# Mutating a minibinder against an AraC/XylS-type domain

The surface this binder covers is formed by several helices and their connecting loops, with hydrophobic side chains lying among charged ones. It belongs to a Bifidobacterium protein containing an HTH AraC/XylS-type domain. The binder is a 91-residue miniprotein.

Target: MTHMTTAYGNEAALGKEAGDDIAIGADIDFGKRERDDHAASYMSPGDELVRHALAYIDRNICTPIDVASVARAVNVNRSYLSRTFHACVGMTAKAYIDARRIERATTMLTESNMSIARVARRCGYASADVFTRRFRAAHNTTPAQWRRGQRP

Starting binder: MSEREREAVRKARELIERIEEKAKRRGPGAPPPMPELKEEIIEAFEGLSDEELDAVEKEVARQGKRIPKYDKLVFKFALREIRERLRRRRR

In silico complex, binder last:
Amino acid sequence: MTHMTTAYGNEAALGKEAGDDIAIGADIDFGKRERDDHAASYMSPGDELVRHALAYIDRNICTPIDVASVARAVNVNRSYLSRTFHACVGMTAKAYIDARRIERATTMLTESNMSIARVARRCGYASADVFTRRFRAAHNTTPAQWRRGQRP
Amino acid sequence: MSEREREAVRKARELIERIEEKAKRRGPGAPPPMPELKEEIIEAFEGLSDEELDAVEKEVARQGKRIPKYDKLVFKFALREIRERLRRRRR
Repeated sequence: MTHMTTAYGNEAALGKEAGDDIAIGADIDFGKRERDDHAASYMSPGDELVRHALAYIDRNICTPIDVASVARAVNVNRSYLSRTFHACVGMTAKAYIDARRIERATTMLTESNMSIARVARRCGYASADVFTRRFRAAHNTTPAQWRRGQRP
Repeated sequence: MSEREREAVRKARELIERIEEKAKRRGPGAPPPMPELKEEIIEAFEGLSDEELDAVEKEVARQGKRIPKYDKLVFKFALREIRERLRRRRR
């Protein structure tokens, strides 16, 4: 049994021009049975915006980006980005940028003998003082002390 | 559900458990690096069929409240990338 009449469920759609019925029928393909699956696989518009924002941040983490520059890069106003990023990620864009910079800094401190000032610049901080303050807030120790505590 | 699908679902549960444990040790404001987590997920599930990936996605949806939103989002990105790679191979 084709169930075409019952599957459409409306006589008006079947009585319409072939173009309209074809468009409706094409969208009923059961190959897309996952259309209503709002689980982890479904990418909402907010998820897509945040995907682009995260990619921009990661690509530019070593430059002087801020939330305003991220909003411009993904072509939305700052208020919308701020709400959507927090809702989807669970943290603010500012906090994410800081966390990513500090993480990169720990890698540089571990894998090189680069000066603290150079590490700060390579991670996108305006000065060694700003960097040290942020690093201390994250790790409860200075970058220099943290490096001395590392043993391979 | 096939044996391969059951194995994929079990692997997803184990990975979610590991993510949950790491998140507890990490604290609420310190996300893991996205590239490392994303690559771990890709390595775990690349090579799966669409049906096996569907089963993994369903399991991640069921278990997702156990892990932070960031980690769940990275899971979504990784699974989407695996499907994109699969589509390219079929062309």

All structures and binding changes here are computational predictions, not experimental observations. Mutations are always in the binder, and each mutant is compared with its parent, the best design so far.

## Mutant 1

What do G29→A, in a loop, and F77→I, in helix 4, do to the starting design?

Result: Predicted binding is improved, and both are kept. I77 retains the phenylalanine's contacts with target M43 and R51 but not L54, while A29 only grazes the target. The binder shifts, bringing its Y70 against target L54 and its P33 against target R100. The smaller side chain may allow this repacking, though neither mutation is isolated.

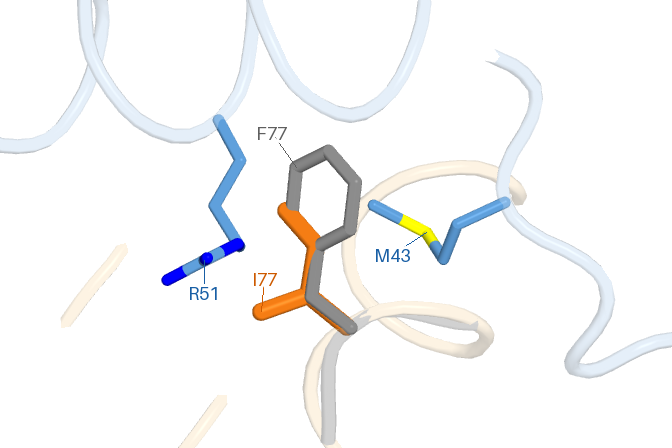
F77→I beside target M43 and R51, with the old side chain gray, the new orange and the target blue. Throughout, dashed lines are the polar contacts of just the one model drawn; a bond that most other predictions lack is treated as absent in the text.

## Mutant 2

How does the parent respond to P33→N in the loop and K69→W in helix 4?

Result: The modelled interface deteriorates sharply. No reliable binding arrangement emerges. In the parent, P33 lies against target R100 and E103, and K69 hydrogen-bonds to the backbone of target A87. Losing proline's rigidity or replacing lysine with a bulky ring could be responsible.

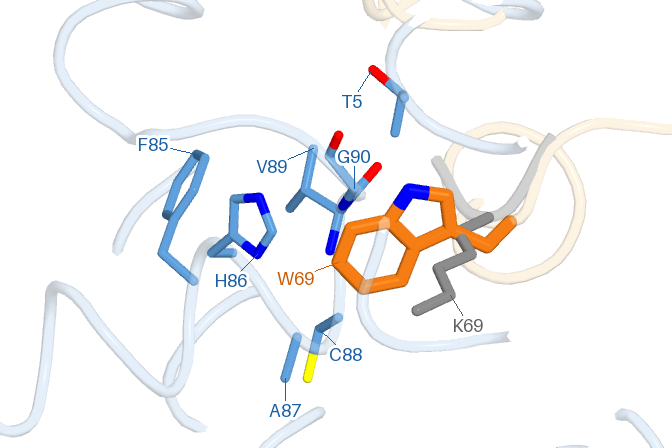
K69→W overlaid on the parent's pose, near target A87, V89 and G90.

## Mutant 3

What follows from M34→F in helix 2?

Result: The mutant is predicted to bind better and becomes the parent. Both side chains rest on target L54 and A55, while the residue's backbone hydrogen bond moves from target D58 to Y96. A rigid aromatic ring plausibly covers this hydrophobic patch better than flexible methionine.

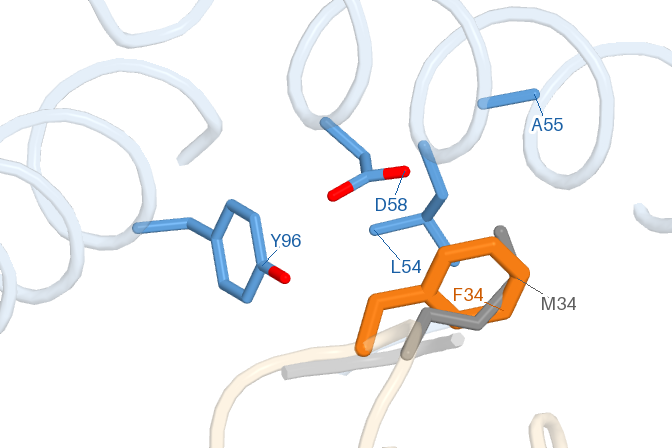
M34→F among target L54, A55, D58 and Y96.

## Mutant 4

What happens with Y70→W and I77→N, both in helix 4?

Result: Predicted binding is greatly reduced. The binder's placement becomes uncertain. The parent's Y70 nestles against target L54, V89 and Y96, and its I77 against target M43 and R51. Tryptophan may crowd the first site, or polar asparagine may suit the second poorly.

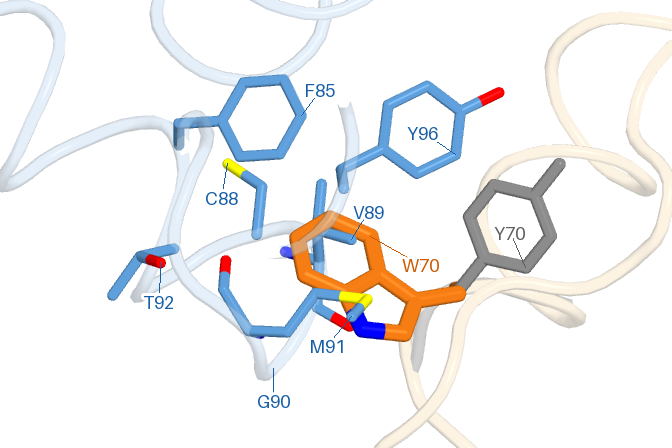
Y70→W overlaid on the parent's pose, near target V89, M91 and Y96.

## Mutant 5

And if Y70→W accompanies A29→E in the loop?

Result: This pair is predicted to impair binding severely. W70 keeps tyrosine's packing partners but loses the backbone hydrogen bond with target V89. E29 finds no stable partner, and the shifted binder's P33 leaves target R100 and E103. Two poor outcomes cast suspicion on tryptophan, although it is never tested alone.

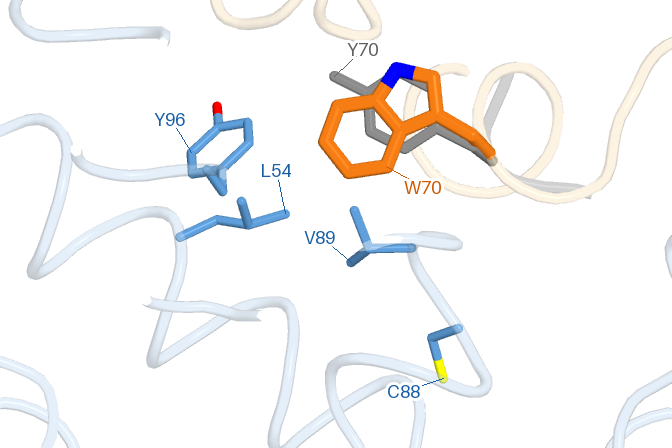
Y70→W beside target L54, V89 and Y96.

## Mutant 6

What is the effect of I77→M alone?

Result: Predicted binding is reduced. Methionine still touches target M43 and R51, but binder P33 loses target R100, and binder F34 and K69 lose their hydrogen bonds to target Y96 and A87. Isoleucine's stiffer, branched shape may hold the wider interface in register.

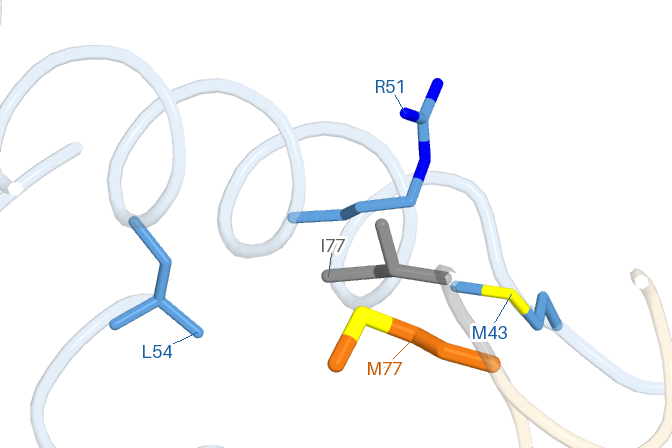
I77→M beside target M43, R51 and L54.

## Mutant 7

How do A61→L, in helix 3, and K69→R fare?

Result: The modelled interface deteriorates. L61 reaches target D37 and A40 more fully than alanine, and R69 forms a salt bridge with target D47. However, lysine's bond to the target A87 backbone disappears, as do binder P33's contacts. The new interactions apparently fail to repay those lost.

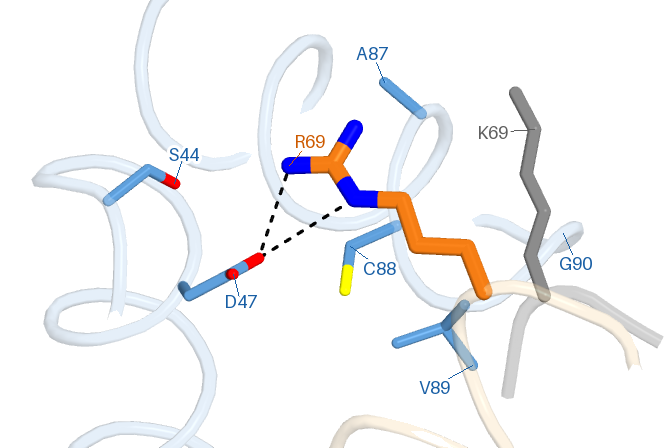
K69→R near target D47, A87 and C88.

## Mutant 8

What comes of P35→L in helix 2 with R80→H in helix 4?

Result: The modelled interface improves, and both mutations carry forward. L35 keeps proline's contact with target D58, adds A55, and makes a backbone hydrogen bond to D58, which proline's nitrogen cannot donate. H80 gives up arginine's salt bridge with target E48, but avoids the like charge of target R51 and hydrogen-bonds to the target S41 backbone. The binder shifts, and either mutation could explain the gain.

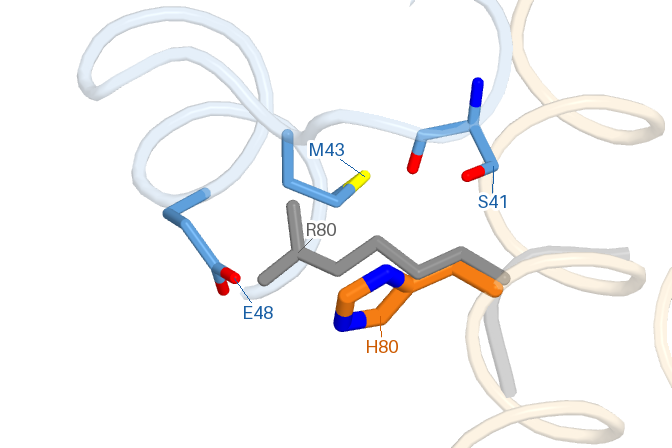
R80→H near target S41, M43 and E48.

## Mutant 9

What do the loop mutations P28→E and P33→D do?

Result: The mutant is predicted to bind worse. E28 loses proline's faint touch on target A138. D33 forms a salt bridge with target R100 but also approaches acidic target D58, and binder F34 and L35 each lose a backbone hydrogen bond. Repulsion or a looser loop may unsettle helix 2.

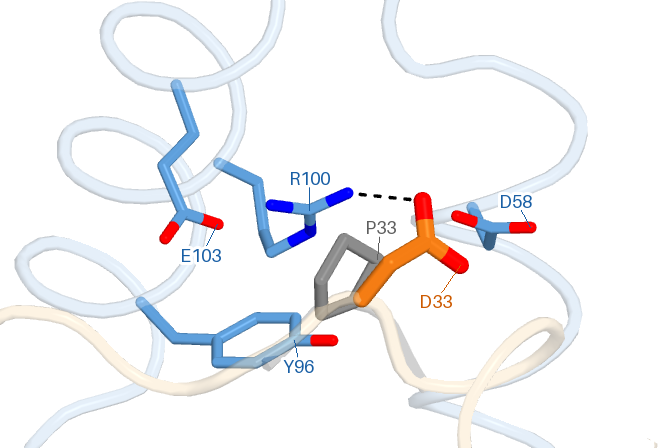
P33→D near target D58, R100 and E103.

## Mutant 10

Does R83→K, in helix 4, alter the interface?

Result: Predicted binding is essentially unchanged, so the parent stays. Arginine rests on target S41, whereas lysine merely brushes it, suggesting that this contact contributes little.

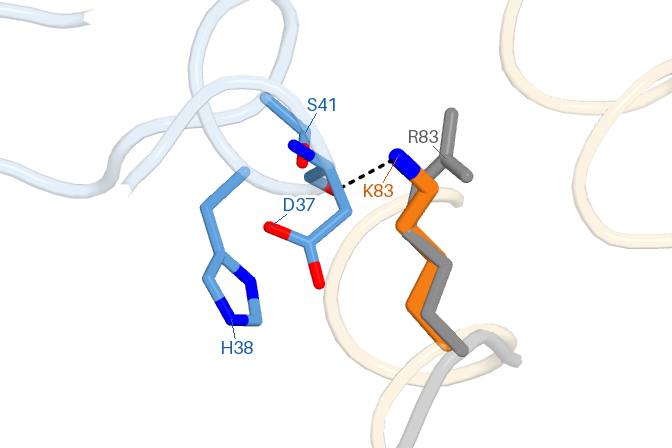
R83→K near target H38 and S41.

## Mutant 11

What about E57→F in helix 3?

Result: Predicted binding holds roughly steady, and the mutation is dropped. Position 57 moves from target A40 and S41 to Y42, which also gains hydrogen bonds from binder L53 and D54. Binder H80 loses its bond to target S41, so gains and losses may cancel.

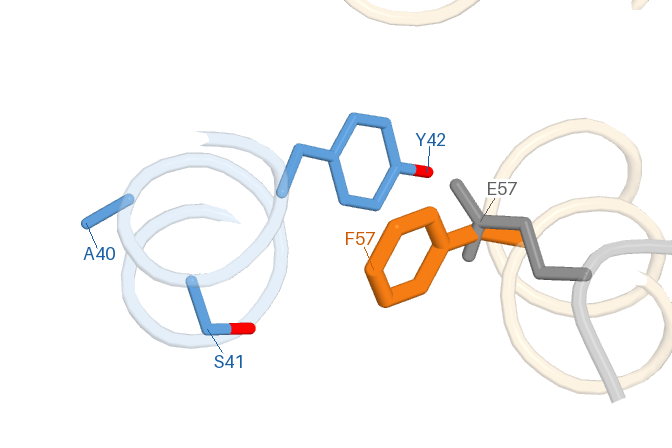
E57→F beside target A40, S41 and Y42.

## Mutant 12

How does the parent take D54→R, in helix 3, with Y70→Q?

Result: The mutant is predicted to bind far worse. R54 puts a positive charge near target R35, where aspartate had no lasting contact. Q70 still touches target V89 but loses tyrosine's backbone bond to it and the packing against target Y8, L54 and Y96. Losing the ring is a likely cause, though repulsion may contribute.

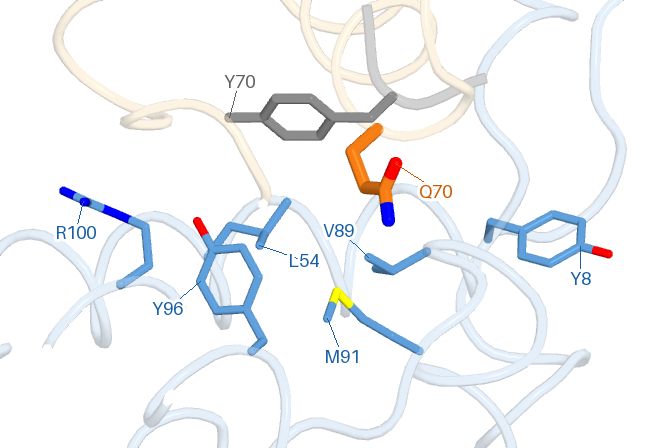
Y70→Q among target Y8, L54, V89 and Y96.

## Mutant 13

What happens when A29→E joins L73→N in helix 4?

Result: Predicted binding falls steeply. No dependable arrangement is found. The parent's L73 sits against target C88, a largely nonpolar contact that asparagine would probably make poorly. E29, also present in mutant 5, may share the blame.

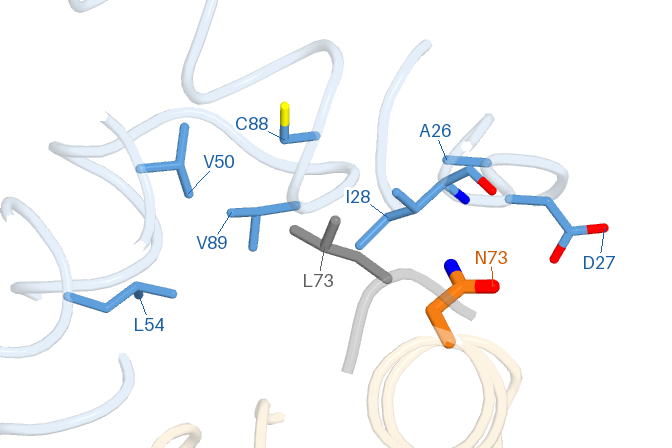
L73→N near target V50, L54 and C88.

## Mutant 14

What do A30→H, in the loop, and R83→L contribute?

Result: Predicted binding is about the same, and neither is retained. Alanine only skims target Y8, whereas H30 touches target A138 and hydrogen-bonds to its backbone. L83 weakens the contact with target S41. These changes may be minor or may offset each other.

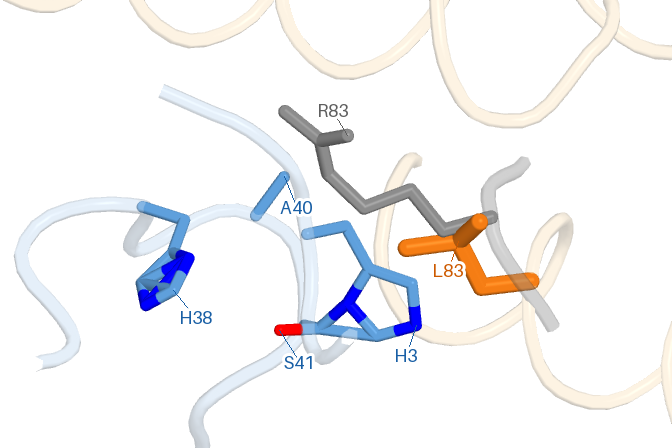
R83→L near target A40 and S41.

## Mutant 15

How do E57→Y and L73→D affect the parent?

Result: The modelled interface deteriorates drastically. The binder has no well-defined placement. Since position 57 tolerates phenylalanine, D73 is the likelier culprit: it would put a negative charge at a hydrophobic site near acidic target D47.

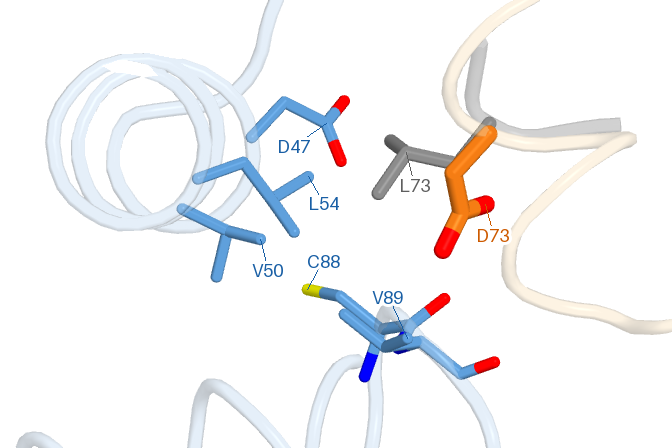
L73→D overlaid on the parent's pose, near target D47, V50 and C88.

## Mutant 16

What does L73→I do by itself?

Result: Predicted binding barely changes, and leucine stays. I73 leans on target D47 instead of C88, and binder H80 loses its bond to target S41. Alongside mutants 13 and 15, this suggests that hydrophobicity matters more here than exact shape.

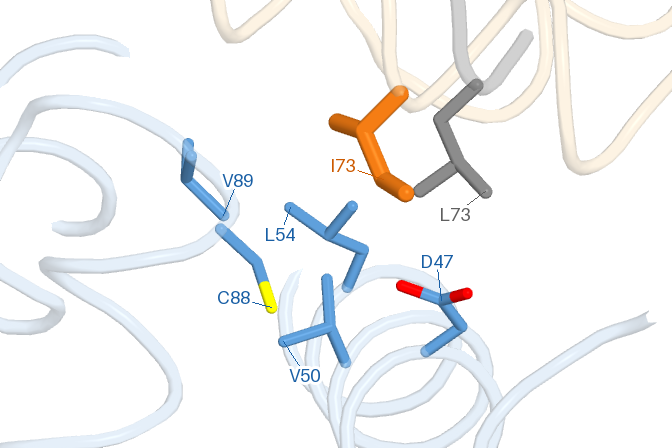
L73→I near target D47, V50 and C88.

## The best design

Mutant 8 is the best overall, carrying G29→A, M34→F, P35→L, F77→I and R80→H. It is predicted to bind much better than the starting design, with a confidently modelled interface.

Final binder: MSEREREAVRKARELIERIEEKAKRRGPAAPPPFLELKEEIIEAFEGLSDEELDAVEKEVARQGKRIPKYDKLVFKIALHEIRERLRRRRR

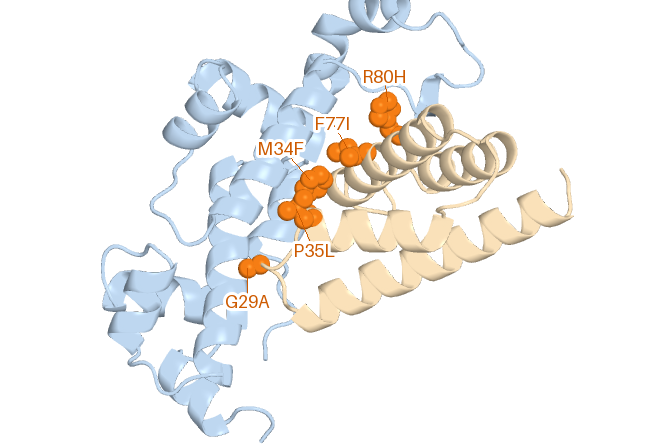
The final complex, with the target pale blue, the binder pale orange and the mutated side chains as orange spheres.

## What the predictions favor

The predictions favor a hydrophobic center supplied by binder helices 2 and 4. Position 34 prefers phenylalanine to methionine over target L54 and A55. Y70 spans target Y8, L54, V89 and Y96 while bonding to the V89 backbone. Position 73 takes leucine or isoleucine near target C88 and D47, and position 77 prefers isoleucine to methionine against target M43 and R51.

Around this center, the favored binder keeps P31 against target M91 and Y96, P33 against target R100, K69 bonded to the target A87 backbone, and K76 paired with target D47. L35 and H80 help as a pair, adding hydrogen bonds that involve backbone atoms. Binder positions 30, 57 and 83 appear tolerant.

The changes to avoid, mostly inferred from double mutants, are polar side chains at binder positions 33, 73 and 77, glutamate at 29, tryptophan or glutamine at 70, and larger replacements for K69. A new salt bridge is no guarantee of better predicted binding when it comes at the expense of existing packing and backbone hydrogen bonds.